Point mutations in a minibinder against a putative restriction endonuclease domain-containing protein

Target sequence (possibly one domain of the full protein): MKNEVHEPDFTYGGQYTYADYLQWTIDERLELINGKIFKMSPGPNRVHQSLTGSIYVFLFNFLKHKSCKVFIAPFDIRLPRKSKEDKDIITVVQPDVCVVCDSEKIDDKGVVGAPDIVVEVLSPGNNAKELKYKYEVYEESGVKEYWIVSPQNKTFLIYTLKEGQFQPSKLMTSGDTITTSILPGFVLDLTELFDDLD

Starting binder, 88 residues: MSIFSSQKDLLQSMVNEVIAKADGSDPEAQALIANGQELVAKAQKVVSREEAGIEPTEKQIAEEEVLMKAVMKAFDQIVRYLKRLAAQ

The two are predicted to dock like this:
């Protein structure tokens, strides 16, 4: 290819695809949400990384020898609408943690299709616009549970997909336990999760 | 349902919990309730625009980002207050 695009044009008003994303060679991590580029925040602070890692480890240990798989960022999740062709995919995200129970969605480049669970751990530099758009694409694509975790307040919120719409749990904190119908028998004790965060 | 509709309903529920559990004369509780009710009203305006199918202007998008951060901050403040109240 003689006209190579190694960096995206962040001011471009049009629609980028996964095919475009694959051509970019920059030091920054990027997400595509409905064809628009979002720069990911600077690297996660210590608390964000520790909490993300803990959630991943709890899920990983539970999922040993089971059919569902758990992944930790960076890891590309492609959310197609009509076509799985690279040129037709306009949403590529990297959630902090995700669980995928359909092995046919997993390939060498990441995941194609909605994970069963997506976990986003909030950071101080959180982009509210990015959070709004991620909510919308996770709901639209059919993510079954969307977990929003706040390290600052040690709180946990789960959106569950019901009849095509996310429905929120109550806000959960230390003293509560997380369960999910996606992973029968999985229990996450929030006192244990948040205990050593500081 | 948009994230603003969901956040509005959740924030209203948390404000109602403060009303039900707090001493009505506690200035901190009064401030949390007043701020929460103001943010619910602002979020309702966003929800109404979305339900009408009206596209936000760039100024309105920026205002929605500010509102989202304020709502999340209100969540945090109310949760901390309710935890202190439960600990007595």
């Amino acid at each position: 290819m003689k006209n190579e695009v190694h960096e995206p044009d962040f001011t471009y008003g049009g629609q980028y695809t996964y095919a475009d994303y694959l051509q970019w060679t920059i030091d920054e991590r990027l997400e595509l949400i409905n064809g628009k580029i979002f720069k990911m925040s600077p690297g996660p602070n210590r608390v964000h990384q520790s909490l993300t890692g803990s959630i991943y480890v709890f899920l990983f240990n539970f999922l040993k020898h089971k059919s569902c798989k758990v992944f930790i960022a960076p890891f590309d999740i492609r959310l197609p609408r009509k076509s799985k062709e690279d040129k037709d995919i306009i949403t590529v995200v990297q959630p902090d943690v995700c669980v995928v129970c359909d092995s046919e969605k997993i390939d060498d480049k990441g995941v194609v299709g909605a994970p069963d669970i997506v976990v986003e751990v909030l950071s101080p530099g959180n982009n509210a616009k990015e959070l709004k758009y991620k909510y919308e694409v996770y709901e639209e694509s059919g993510v079954k549970e969307y977990w929003i975790v706040s390290p600052q307040n040690k709180t946990f919120l789960i959106y569950t997909l019901k009849e095509g719409q996310f429905q929120p749990s109550k806000l959960m904190t230390s003293g509560d336990t997380i369960t999910t119908s996606i992973l029968p028998g999985f229990v996450l004790d929030l006192t244990e999760l948040f205990d050593d965060l500081d | 349902m948009s994230i603003f509709s969901s956040q509005k309903d959740l924030l209203q529920s948390m404000v109602n919990e403060v009303i039900a559990k707090a001493d009505g004369s506690d200035p901190e509780a009064q401030a949390l309730i007043a701020n929460g009710q103001e943010l619910v009203a602002k979020a309702q305006k966003v929800v109404s625009r979305e339900e009408a199918g009206i596209e936000p202007t760039e100024k309105q998008i920026a205002e929605e980002e500010v509102l989202m951060k304020a709502v999340m901050k209100a969540f945090d403040q109310i949760v901390r207050y309710l935890k202190r109240l439960a600990a007595q």

The site spans a helical patch of the target (A128, K129, K132, Y135), a strand carrying L157 and Y159, and loop residues N153 and L171. In the starting design, binder helix 1 sets I3 against target K132 and Y135, S6 against Y159, and L10 against L157. Binder helix 3 runs from target K129 and A128 to N153 and L171. All structures and binding outcomes here are computed predictions, and none comes from an experiment. Mutations are always in the binder, and each mutant is built on and compared with the running best.

1. F75Q is predicted to be strongly beneficial and becomes the running best. The phenylalanine, on helix 3, has no stable contact with the target, and the glutamine only grazes target L171. Other gains appear on helix 1, where binder I3 now reaches target L131 and binder Q7 hydrogen-bonds to target Y159. The effect may therefore be indirect, with removal of a bulky ring letting the helices settle better against the site.

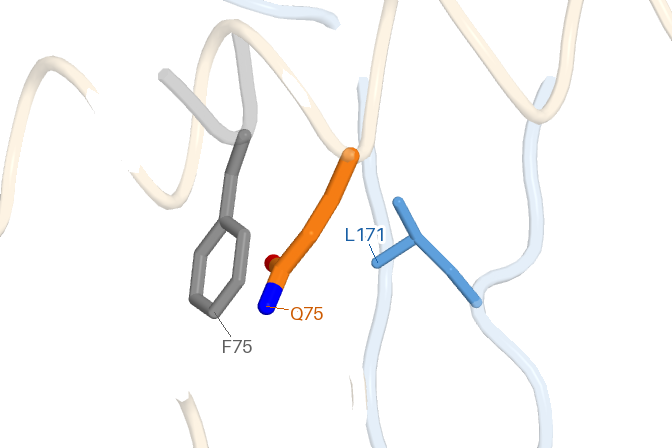
F75Q beside target L171, with the old side chain in gray, the new one in orange and the target in blue. Throughout, dashed lines are the polar contacts of just the one model drawn; the text follows the consensus of the predictions, so the two can differ.

2. M1H is predicted to be neutral, so the running best keeps its methionine. In the N-terminal loop, M1 brushes target Y135 and E139, whereas histidine hydrogen-bonds to E139 and rests against target Q165. A hydrogen bond at a chain end, probably mobile and competing with water, may be worth very little.

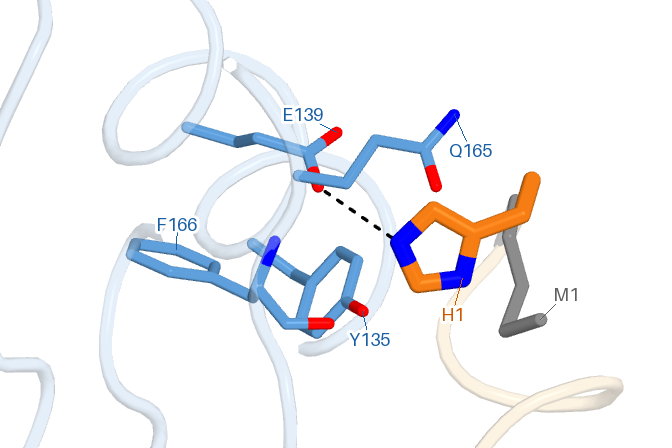
M1H with target Y135, E139, Q165 and F166.

3. With I3Q, the modelled interface deteriorates sharply, and the mutation is dropped. The isoleucine on helix 1 nestles among target L131, K132 and Y135, where a leucine, a lysine's hydrocarbon stem and an aromatic ring offer a largely nonpolar surface. The mutant cannot be placed reliably on the target, so there are no new contacts to read. A likely cause is the cost of burying a polar amide in that patch.

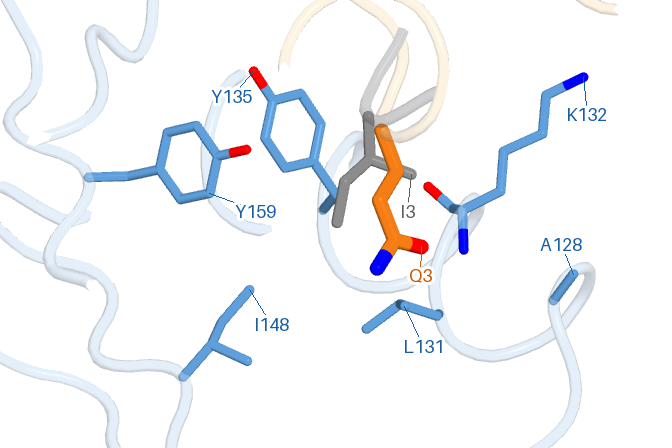
I3Q laid onto the earlier design's pose, with target residues including L131, K132 and Y135.

4. R80S is predicted to be strongly deleterious, and R80 stays. From helix 3, the arginine hydrogen-bonds to the backbone of target N153, while serine makes no lasting contact. Serine can also donate a hydrogen bond, but it is presumably too short to reach this loop.

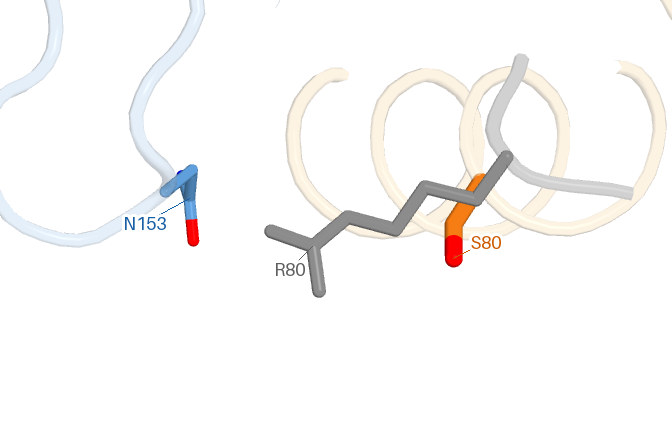
R80S beside target N153.

5. E50R makes the modelled interface much worse and is not kept. The glutamate on helix 2 forms a salt bridge with target K132, and arginine puts a positive charge beside that same lysine. Binder K83 also loses its hydrogen bonds to target T173 and the S174 backbone. New contacts, from the binder M1 backbone to target Y135 and from binder M72 to target L131, do not compensate. Repulsion is a plausible cause, although this mutant alone cannot separate it from loss of the salt bridge.

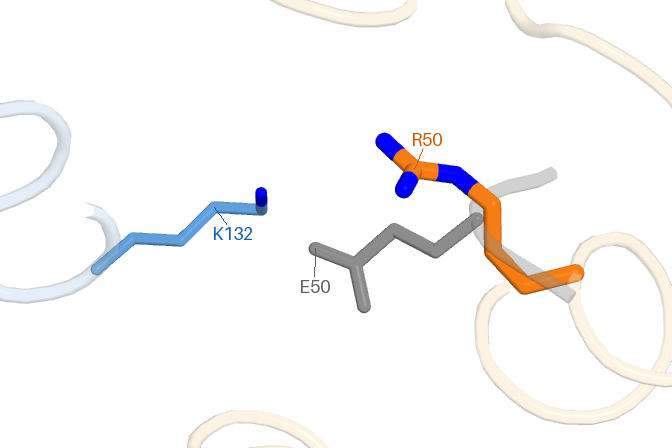
E50R beside target K132.

6. For S6N, the prediction is strongly deleterious, leaving the running best unchanged. The serine on helix 1 both touches and hydrogen-bonds to target Y159. Asparagine still lies against Y159 and reaches target P168, but its hydrogen bond goes to target Y135 instead, and binder K83 loses its bond to target T173. This suggests that polarity alone is insufficient and that the geometry of the small hydroxyl matters.

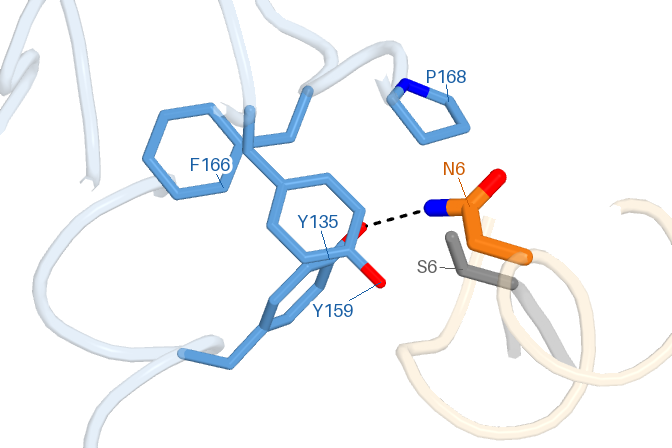
S6N with target Y135, Y159, F166 and P168.

7. S6V causes a large deterioration in the modelled interface, so serine is retained. No trustworthy bound arrangement emerges for this mutant. Valine has no hydroxyl to offer target Y159, and its branched side chain may crowd the ring. Together with the asparagine result, this points to a tight position that favors a small hydrogen-bonding partner for Y159.

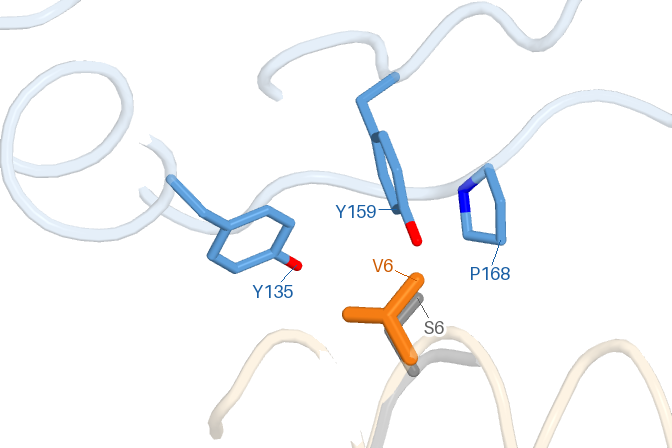
S6V laid onto the earlier design's pose, with target Y135, Y159 and P168.

8. With E65D, the modelled interface improves, and the running best now carries F75Q and E65D. The glutamate on helix 3 simply leans on target A128. Aspartate sits against target N127 and hydrogen-bonds to the A128 backbone. Since the charge is unchanged, the gain probably comes from length: a side chain shorter by one methylene seems to put the carboxylate where it can accept a bond from the backbone amide.

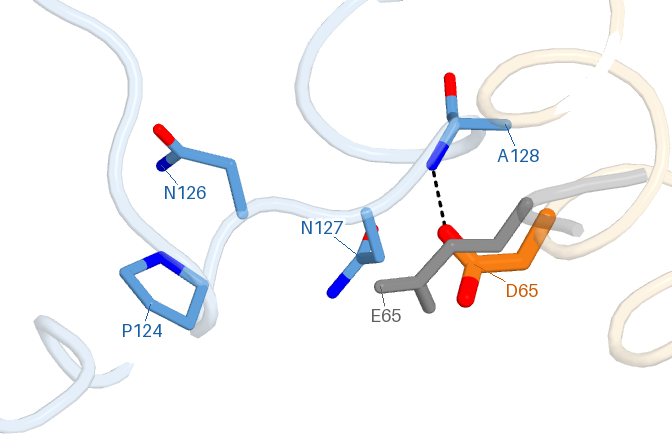
E65D with target P124, N126, N127 and A128.

9. M1H, now on the background containing D65, is again predicted to be neutral and is left out. Histidine once more replaces glancing contacts with target Y135 and E139 by a hydrogen bond to E139. The same result on both backgrounds supports the idea that this terminal bond adds little.

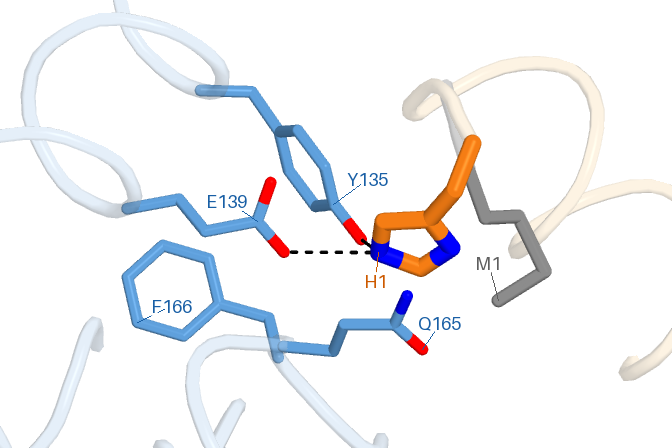
M1H on the D65 background, with target Y135, E139, Q165 and F166.

10. K83R leaves the modelled interface about as good as before, and lysine stays. On helix 3, K83 forms a salt bridge with target D176 and a hydrogen bond to the backbone of target S174. Arginine preserves the salt bridge and trades the hydrogen bond for contact with target G175. The shared positive charge may be why either residue serves.

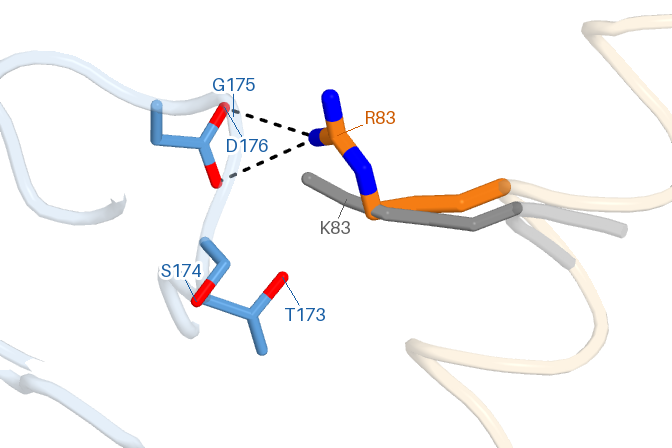
K83R with target T173, S174, G175 and D176.

11. I3L comes out neutral in the prediction and is not carried forward. Leucine covers target L131, K132 and Y135 just as isoleucine does and extends to Y159, while binder M68 gains contact with target A128. The extra contacts bring no evident advantage. Set beside the glutamine result, this suggests that the patch needs a hydrophobic side chain but tolerates a change in branching.

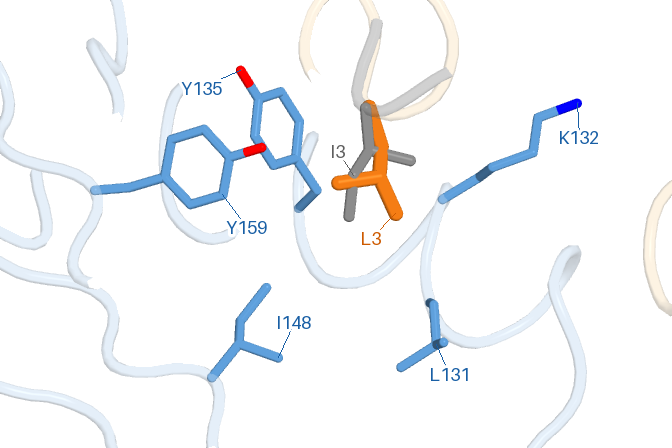
I3L with target L131, K132, Y135, I148 and Y159.

12. D76H is predicted to make no appreciable difference, so the running best stands. The aspartate on helix 3 lies against target N153. Histidine keeps that contact and adds a hydrogen bond to the N153 backbone, but binder K83 loses its bond to the backbone of target S174. The gain and the loss may roughly cancel.

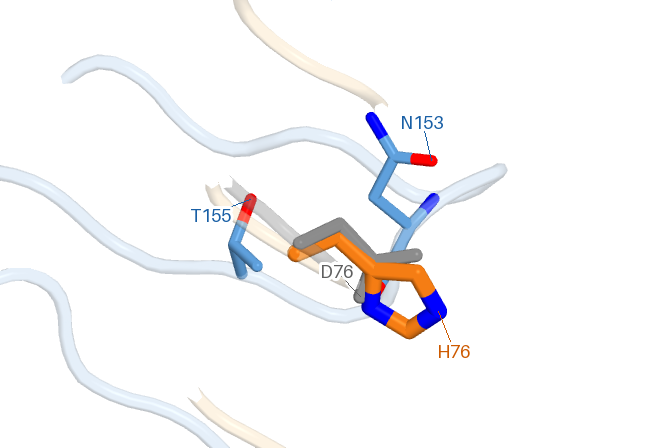
D76H with target N153 and T155.

13. L10A is predicted to be highly deleterious and is discarded. The leucine on helix 1 makes a hydrophobic contact with target L157, which alanine cannot maintain. Binder M14 also loses contact with target L171, and binder V79 with target T173, although binder I3 picks up target Y159. Truncation probably leaves a gap over the strand and loosens the surrounding packing.

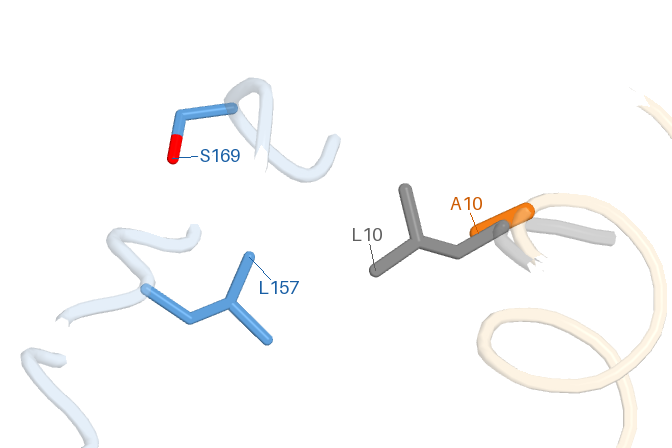
L10A with target L157 and S169.

14. D76A is predicted to be beneficial and joins F75Q and E65D in the running best. Alanine still touches target N153, and binder R80, a helical turn away, gains a hydrogen bond to the backbone of target K154. Binder V79 loses its contact with target T173. Histidine also removes the negative charge without a net gain, so alanine's small size or its preference for helices may contribute, perhaps by letting R80 sit better against the target backbone.

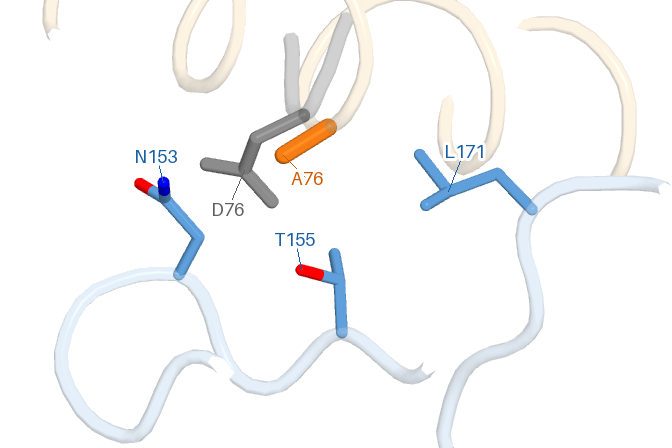
D76A with target N153, T155 and L171.

15. With E50L, the modelled interface neither improves nor deteriorates appreciably, and E50 is kept. Leucine replaces the salt bridge to target K132 with packing against that lysine. Binder E64 loses its own salt bridge to K132, and binder F4 shifts from K132 to target A128. Nonpolar contact can apparently stand in for the ion pairing, which suggests that E50R suffers more from the added positive charge than from the missing glutamate.

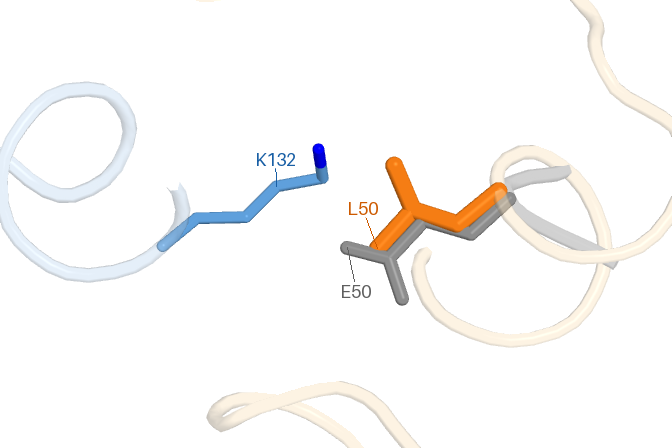
E50L beside target K132.

The best design overall is mutant 14, which combines E65D, F75Q and D76A. Its interface is modelled with confidence and is predicted to be far better than that of the starting binder.

Final sequence: MSIFSSQKDLLQSMVNEVIAKADGSDPEAQALIANGQELVAKAQKVVSREEAGIEPTEKQIAEEDVLMKAVMKAQAQIVRYLKRLAAQ

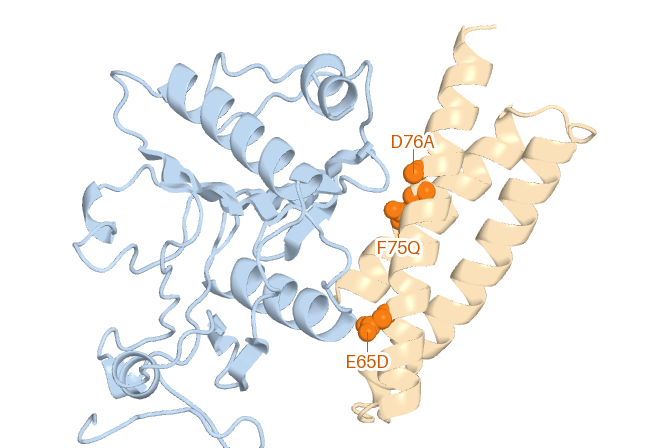
The whole final complex, with the target in pale blue, the binder in pale orange and the side chains changed by E65D, F75Q and D76A as orange spheres.

For this target, the predictions favor a binder whose helix 1 supplies hydrophobic anchors on either side of a small polar residue. Position 3 wants isoleucine or leucine against target L131, K132 and Y135, and position 10 wants the bulk of leucine against target L157. Between them, serine at position 6 suits target Y159, which also hydrogen-bonds to binder Q7.

Along helix 3, the predictions favor side chains of a suitable length to reach the target backbone: aspartate at 65 for A128, and arginine at 80 for N153 and K154. They also prefer a small alanine at 76 and glutamine over phenylalanine at 75, though direct contacts do little to explain the latter. Binder position 83 accepts lysine or arginine opposite target D176. Elsewhere, position 50 accepts glutamate or leucine beside target K132, and position 1 does equally well with methionine or histidine. The changes they disfavor are a polar amide at 3, a larger or branched residue at 6, a shortened side chain at 10 or 80, and a positive charge at 50 facing target K132.